# Mutating a minibinder against a Nitrosotenuis Fido domain

The binder covered a mostly helical surface of a Fido domain-containing protein from Nitrosotenuis. Leucines, isoleucines and a valine lay there among lysine and arginine side chains, beside a short strand and an acidic loop. All structures and binding effects described here were predicted by computation, and none was measured.

Target sequence: MQEIRYIDRQRIIDINKKIIRLWNARHTDRLESVNVGTDRIDGVLQIVVSAGNDLPFENMIIEKAAYLVGGLAWAQAFSGGNKRTAVLSCSLFLSQNGHRLNIPDDENPQLRQLLYDIQEERSEINRQIIEKIILYITKHISVV

Starting binder, 64 residues: QKKKLSFSELQGMSLEEVEEVLKEVMGPDEGEVIEDIIKEEKEFLDDEDLLNFLLLLLLLNFFD

Co-folded model of the target and the binder:
């Protein structure tokens, strides 16, 4: 049976560094520094490993992807780029598991709004938010 | 002023075409960083996954 390929902490950190590098190239008067809360990243990754293990493979990877993007966006492990890091990490996780997150043709307000909704959950990620993320991913995912 | 890229304009392009367009649109400093990111990510991603990574990176850059 297929094994799940997880994205690791260092890969997530390297993604954030790329986001910060790009930001700094554009905003030379408002430089961002890379500041990493590794414990928060590890906490998210532990939740991802535990999520969805009782589900069929495709549903399992979508469940895990939802906790990954939601957990990273919410945890604020970085000083900047948390939303972008979360989405890119989710996309890479799905790619490692034979799926692709397809971005709509237009600037999709649904994705942008979902990311804001995730960040409004100040106390903890809850199942209602995870279900919204699952619906988004399900709608925009394809098998590679 | 109108340097906004549509996602649909980029989806039909090769990796080299996307890189060239991004260098034209964003400017030399951002283009240099994108070029470096492409070189680094080629160690991990095939061309299709890398293209999708770049499209996501650029789309999300406008979120903040």
């Amino acid at each position: 049976m297929q094994e799940i390929r997880y994205i690791d902490r260092q890969r997530i950190i390297d993604i954030n560094k790329k986001i910060i590098r790009l930001w700094n190239a554009r905003h030379t008067d408002r430089l961002e520094s890379v500041n990493v809360g590794t414990d928060r990243i590890d906490g998210v990754l532990q939740i991802v490993v535990s999520a969805g293990n009782d589900l069929p493979f495709e549903n399992m990877i979508i469940e895990k992807a939802a906790y990954l993007v939601g957990g990273l966006a919410w945890a604020q492990a970085f000083s900047g780029g948390n939303k972008r890091t979360a989405v890119l990490s989710c996309s890479l996780f799905l790619s490692q598991n034979g799926h692709r997150l397809n971005i709509p043709d237009d600037e999709n307000p649904q994705l942008r709004q979902l990311l804001y909704d995730i960040q409004e959950e100040r106390s903890e990620i809850n199942r209602q938010i995870i279900e919204k993320i699952i619906l988004y991913i399900t709608k925009h995912i394809s098998v590679v | 002023q109108k340097k906004k890229l549509s996602f649909s304009e980029l989806q039909g392009m090769s990796l080299e075409e996307v890189e060239e367009v991004l260098k034209e649109v964003m400017g030399p400093d951002e283009g240099e960083v994108i070029e470096d990111i492409i070189k680094e990510e080629k160690e991990f991603l095939d061309d299709e996954d890398l293209l999708n990574f770049l499209l996501l990176l650029l789309l999300l850059n406008f979120f903040d």

Each mutant was built on the current lead, initially the starting design, and compared with it. Mutated positions always belong to the binder, and their partners to the target.

## 1. N52E+N61H

N52 lay against target R100 and hydrogen-bonded to S91 and the L101 backbone, while N61 grazed L22, R26 and R84. Put simply, the pair was predicted to tighten binding, and the mutant became the current lead.

E52 traded the hydrogen bonds for a salt bridge with R100, and H61 settled against L22 and R26. Either the charge pairing or the ring's fuller contact could have helped.

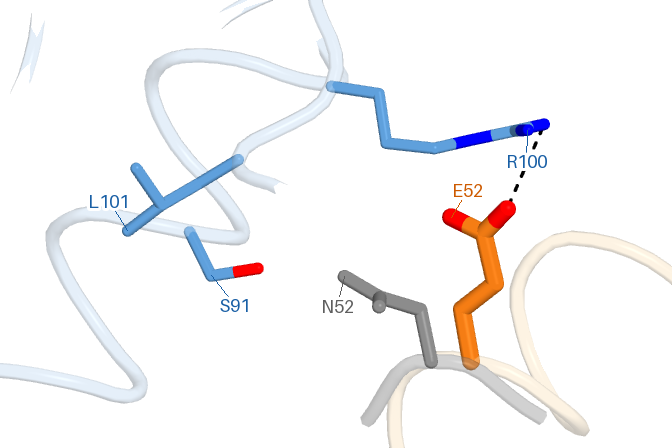
N52E beside target S91, R100 and L101, with the old side chain gray, the new one orange and target residues blue. Dashes in these pictures mark polar contacts in a single prediction; the description keeps to bonds found in a majority of the models.

## 2. D29Q+E30P+V33I+F44A

D29 brushed target A25, and E30 rested on L22, A25 and R26, forming a salt bridge with the arginine. V33 contacted R21 and L22, and F44 contacted R11. The variant's predicted affinity sank far below that of the current lead.

No reliable bound arrangement emerged. Proline, which lacks a backbone NH, may have disturbed helix 3, but the cause was not isolated.

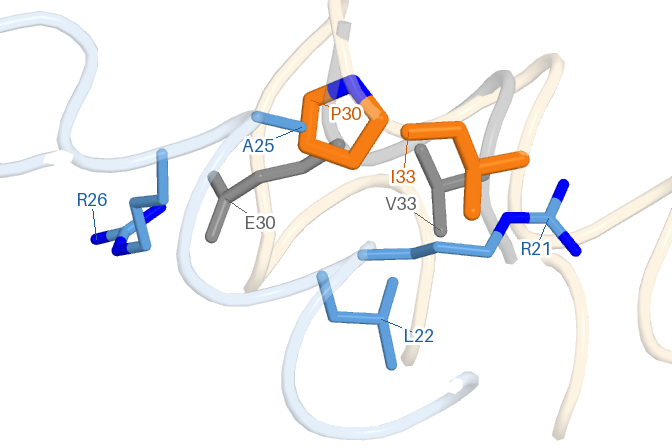
E30P and V33I with target R21, L22, A25 and R26.

## 3. E30Y+F62Y

E30 paired with target R26 and touched L22 and A25, while F62 also leaned on R26. The model indicated a much weaker interface.

Y30 still reached A25 and R26 but could not form the salt bridge, and Y62 made no stable contact. Binder I34 also left L22, and L57 left L88. Both charge pairing and nonpolar packing apparently suffered.

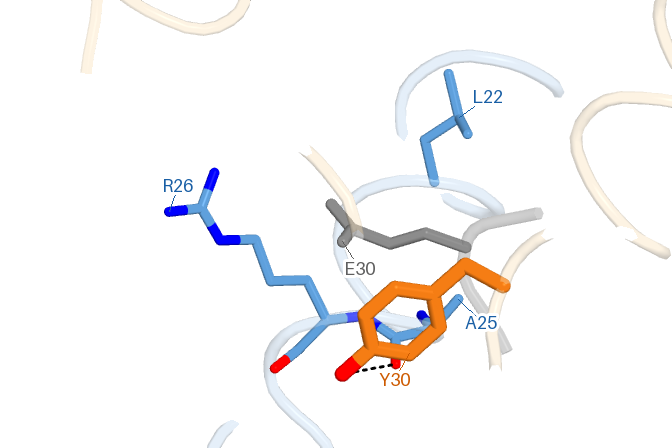
E30Y with target L22, A25 and R26.

## 4. S8D+E30P

S8 only skimmed target D105, whereas E30 held its salt bridge with R26. In short, these mutations were expected to loosen binding greatly.

D8 had no lasting partner. P30 stayed against A25 and R26 without the salt bridge, and binder L56 and L57 lost target V87 and L88, respectively. The missing charge and a strained helix were both plausible causes.

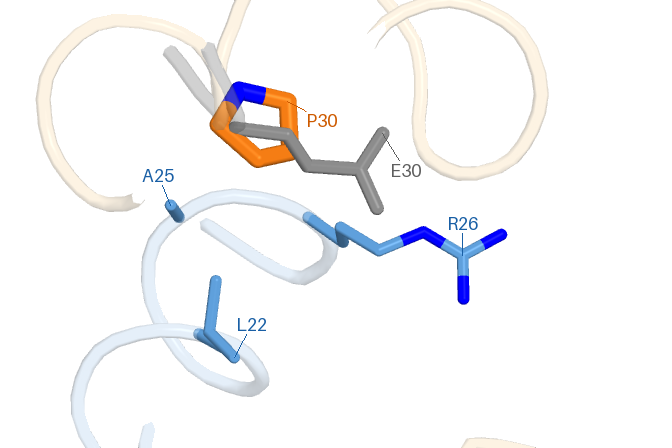
E30P with target L22, A25 and R26.

## 5. F44Q+L45Q+L60Q+F63L

F44 lay on target R11, L45 on L92, and L60 on R84, V87 and L88; F63 barely reached N108 and R112. Computed affinity fell well short of the current lead's.

The complex could not be modelled with confidence. Replacing three hydrophobic side chains with polar glutamine probably removed too much nonpolar surface.

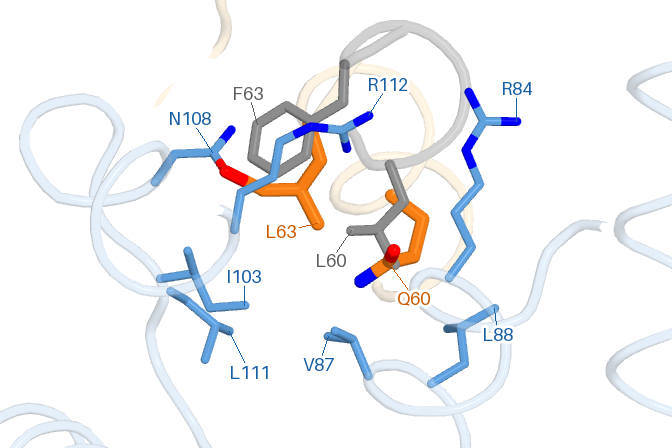
L60Q and F63L with target R84, V87, L88, I103, N108, L111 and R112.

## 6. F7N+F44Y

F7 rested against target D105, and F44 against R11. According to the model, the pair weakened the interface.

N7 merely grazed N102 and I103, and Y44 barely met R11. Binder L57 also slipped off L22. Looser packing at these sites may have accounted for the decline.

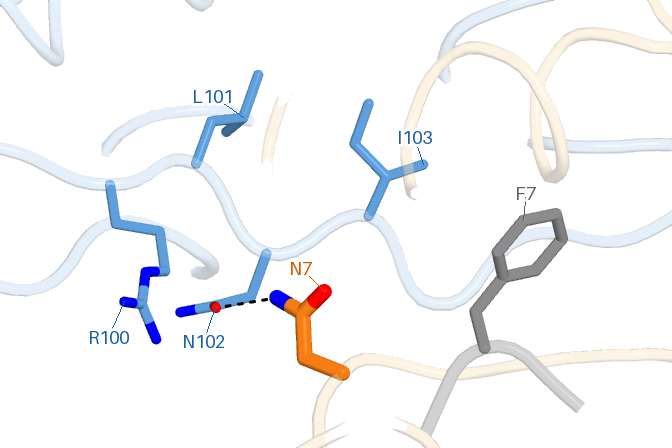
F7N near target R100, L101, N102 and I103, with the old binder overlaid on the new pose.

## 7. D36L+E52R

D36 lightly touched target R21, and E52 formed a salt bridge with R100. Put simply, predicted binding was about as tight as before, and the current lead was retained.

L36 found no steady partner. R52 still lay against R100 despite their like charges, suggesting that the salt bridge at this position was dispensable.

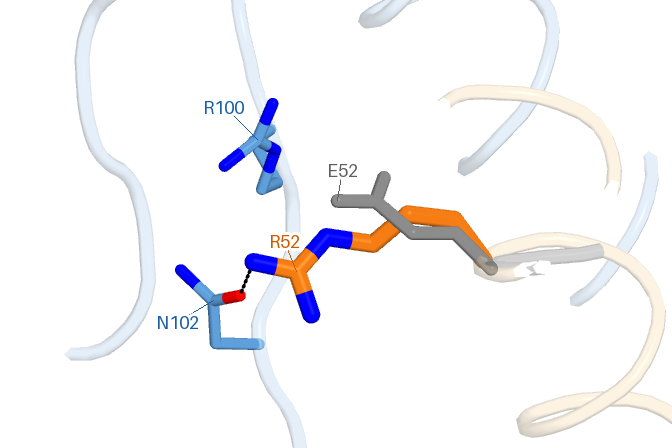
E52R with target R100 and N102.

## 8. S6K+D64F

S6 had no stable target contact, and the terminal D64 formed a salt bridge with target R84. The variant's predicted affinity rose, making it the current lead.

K6 remained unengaged. F64 packed against K83, R84, V87, R112 and L115, and its backbone hydrogen-bonded to R112. The ring was the likelier contributor, since it could cover both hydrophobic residues and the aliphatic stems of basic ones.

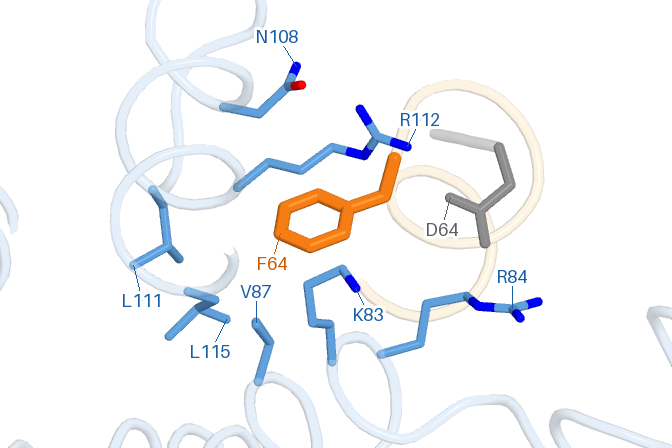
D64F among target K83, R84, V87, N108, L111, R112 and L115, with the old binder overlaid on the new pose.

## 9. Q1E+L60R

Q1 brushed target R26, while L60 sat on R84 and V87. The model reported a severely weakened interface.

Neither new residue held a contact, and binder L59 and H61 lost their packing too. Arginine probably suited this partly nonpolar site poorly, with the positive charge of target R84 close by.

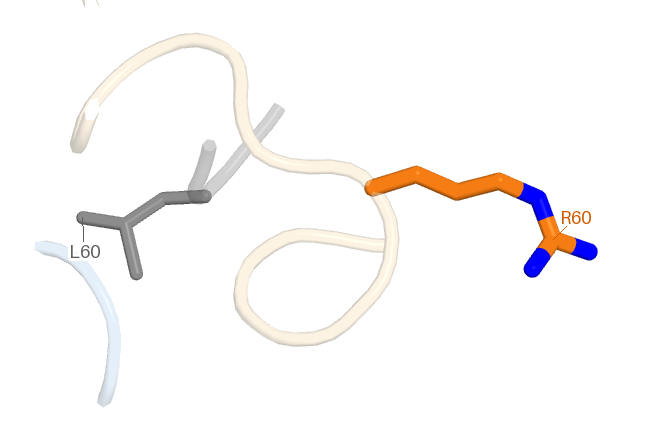
L60R, with the old binder overlaid on the new pose and no target residue near enough to draw.

## 10. E30D+E52Q

E30 touched target A25 and paired with R26, and E52 lay against R100. In brief, the mutant was predicted to bind less tightly.

The shorter D30 kept the salt bridge but lost A25, while Q52 stayed on R100 and gained a hydrogen bond to the L101 backbone. Binder F64 left V87. Reduced packing may have outweighed the new bond.

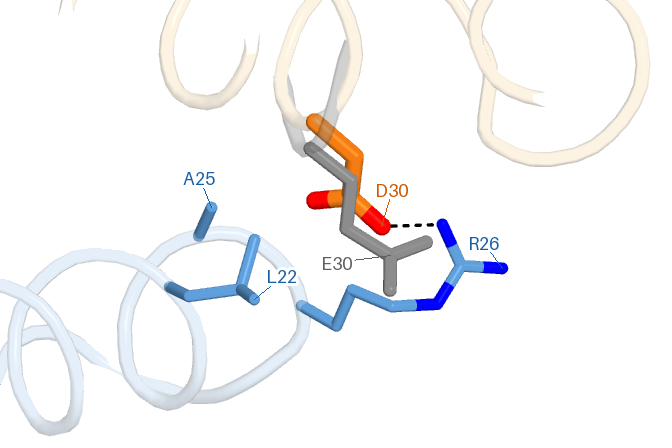
E30D with target L22, A25 and R26.

## 11. E30D+F64N

E30 engaged target A25 and R26, and F64 filled the patch around R84, V87 and R112. Predicted affinity dropped far below the current lead's.

D30 retained its packing but exchanged the salt bridge for a hydrogen bond to the R26 backbone. N64 hardly touched N108 and R112. Weakening two separate sites together may have explained the size of the loss.

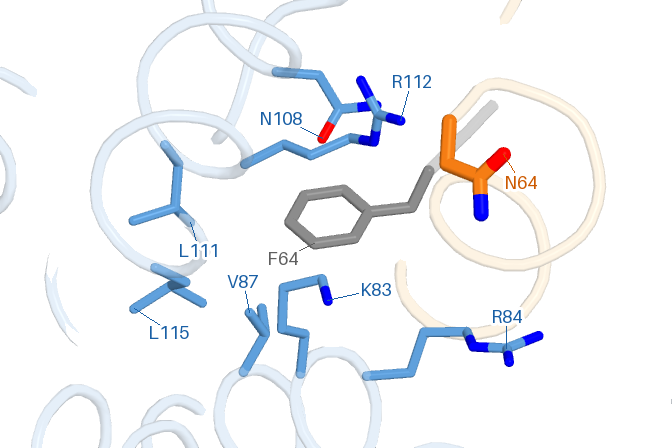
F64N with target K83, R84, V87, N108, L111, R112 and L115.

## 12. E40Y+D49P+E52Q+L60Y

E40 formed salt bridges with target K18 and R21, D49 grazed S95, E52 lay on R100, and L60 on R84 and V87. The modelled interface became much weaker.

Y40 lost the salt bridges, and P49 still only grazed S95. New hydrogen bonds joined Y40 to D14, Q52 to R100 and L101, and Y60 to N108. These apparently did not offset the lost charge pairs, possible proline strain in helix 4, or binder F64's separation from V87.

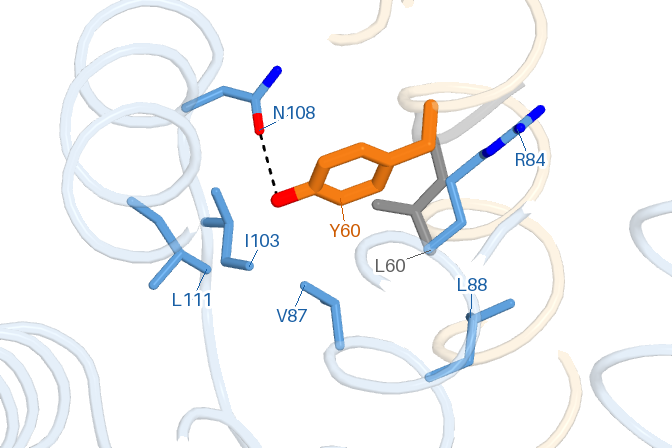
L60Y with target R84, V87, L88, I103, N108 and L111.

## 13. I34V+L57V+L59A

I34 and L57 both contacted target L22, and L59 contacted I103 and N108. Put simply, the three mutations made predicted binding far looser.

No dependable pose was obtained. Each shortened a hydrophobic side chain, which may have left gaps at the interface or within the binder.

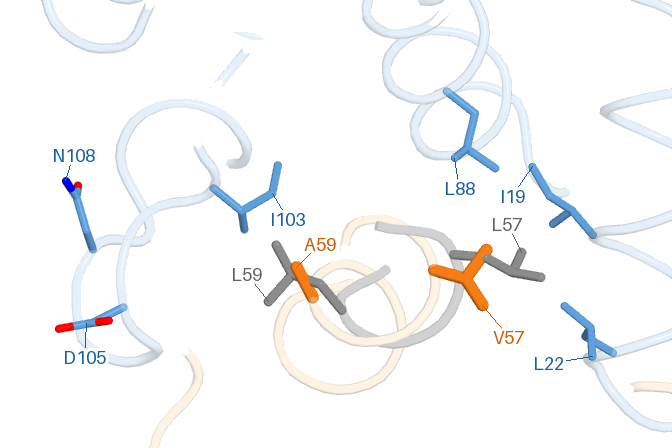
L57V and L59A with target I19, L22, L88, I103, D105 and N108.

## 14. H61I+F64N

H61 rested on target L22 and R26, and F64 on the patch around V87. The variant's computed affinity stayed roughly level, so the current lead stood.

N64 again made only glancing contact, but I61 packed on I19 and L22, binder F62 gained L22, and the L60 backbone hydrogen-bonded to R84. These additions possibly compensated for the missing ring.

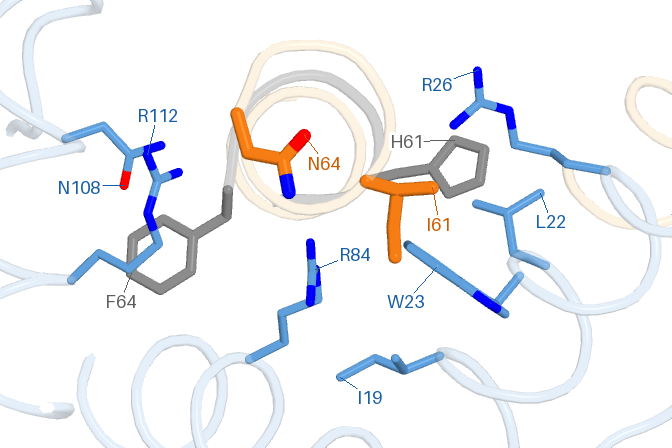
F64N and H61I with target I19, L22, W23, R26, R84, N108 and R112.

## 15. Q11R+I37V+F44K+L56V

Q11 had no steady partner. I37 touched target K18, F44 touched R11, and L56 touched V87 and L88. The model indicated a stronger interface, and this mutant became the current lead.

V37 kept K18, and V56 fitted against L88, S91 and I103. K44 formed a salt bridge with D14, though near the like charges of target R11 and K18; the binder's new R11 similarly approached target R100. Repacking and the new ion pair may have outweighed these repulsions, but no mutation could be credited alone.

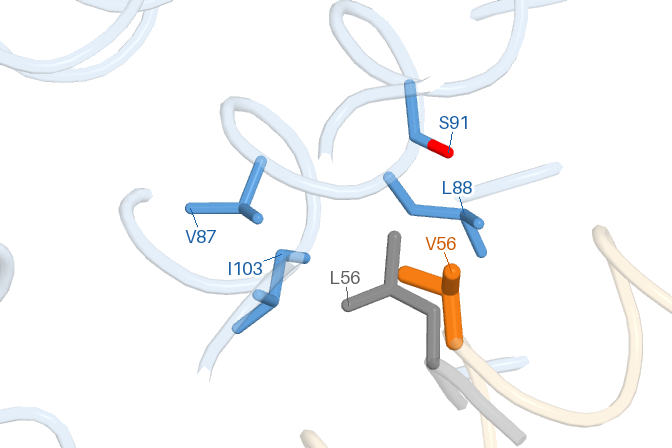
L56V with target V87, L88, S91 and I103.

## 16. I34V+E40A

I34 packed on target L22, and E40 lay along K18 in a salt bridge. In short, the pair was expected to make binding much less tight.

Both smaller residues barely reached their partners, and binder E30 lost L22 and its salt bridge with R26. Helix 3 seemed to need the reach or charge that had been removed.

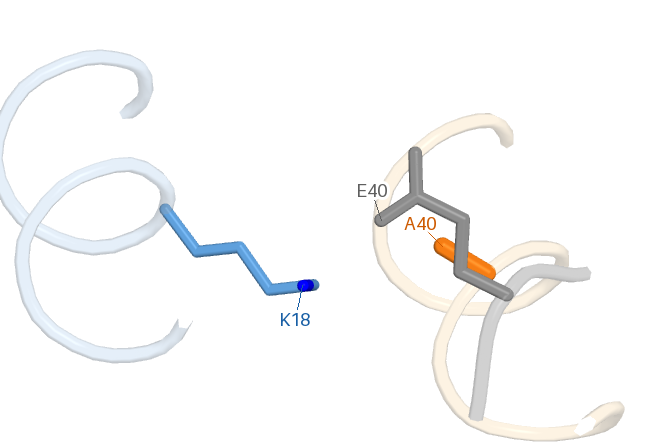
E40A with target K18.

## 17. H61Y+F63K

H61 contacted target L22 and R26, and F63 lay against D106. Predicted affinity remained about even with the current lead, which was kept.

Y61 preserved the histidine's contacts, while K63 only skirted D105, D106 and E107. Binder F64 gained P109, but V56 lost I103 and L57 lost I19, so gains and losses may have cancelled.

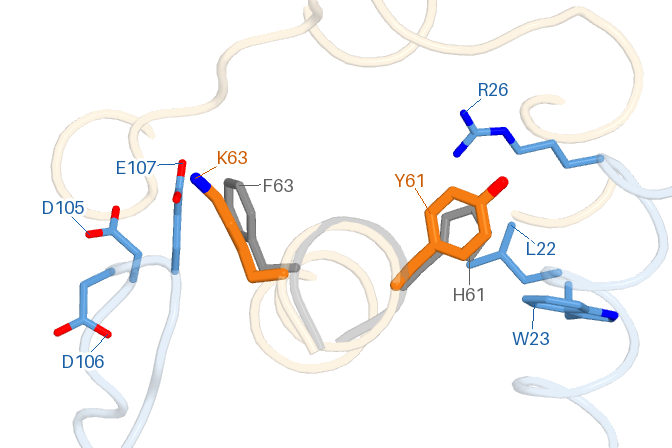
F63K and H61Y with target L22, W23, R26, D105, D106 and E107.

## 18. K6N+E52Q+F63K

K6 grazed target D105, E52 paired with R100, and F63 rested on D106. By the model's account the interface strengthened, and the mutant became the current lead.

N6 had no stable partner. Q52 hydrogen-bonded to S91 and the L101 backbone while staying on R100, which now paired with binder D49. K63 formed salt bridges with D105 and E107 and a backbone hydrogen bond to R112. Lysine plausibly complemented the acidic loop, although F63K and E52Q had each appeared earlier without a gain, so the combination may have mattered.

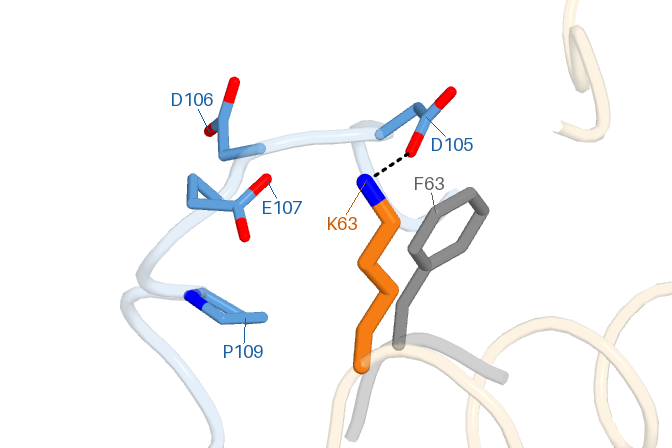
F63K with target D105, D106, E107 and P109.

## The resulting design

Mutant 18 was the best overall, with a confidently modelled interface and predicted binding far better than the start's. It carried S6N+Q11R+I37V+F44K+N52Q+L56V+N61H+F63K+D64F.

Final binder: QKKKLNFSELRGMSLEEVEEVLKEVMGPDEGEVIEDVIKEEKEKLDDEDLLQFLLVLLLLHFKF

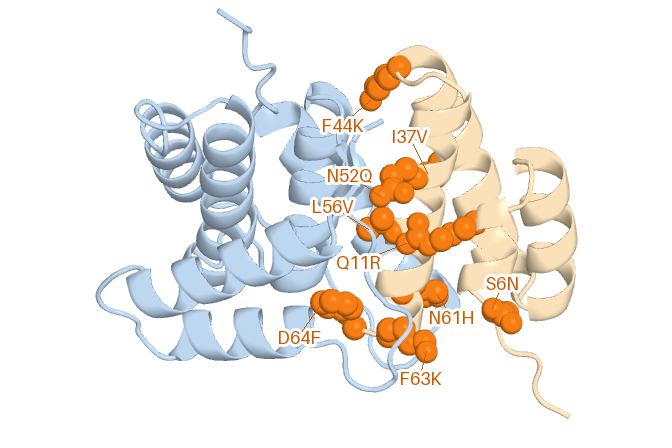
The whole final complex, with the target pale blue, the binder pale orange and side chains that differ from the start as orange spheres.

## What the target favored

The predictions favored a hydrophobic center, with binder F53, V56, L57 and L60 covering target L88 and its neighbors, I34 on L22, and L59 on I103. They also favored phenylalanine at binder position 64, near target V87 and R112, and a substantial side chain at 61, where histidine, isoleucine and tyrosine all reached L22.

Around that center, the modelled interface paired opposite charges: binder E30 with target R26, E40 with K18, E41 with R11 and K18, D49 with R100, and K63 with D105 and E107. Binder position 52 accepted varied polar residues, with glutamine offering hydrogen bonds to target S91 and L101.

Although mutations were always tested in combination, the predictions argued against replacing binder E30, E40 or L60, introducing proline into the contacting helices, or trimming I34, L57 and L59 together. Smaller side chains were accommodated at positions 37 and 56, where valine still reached the target.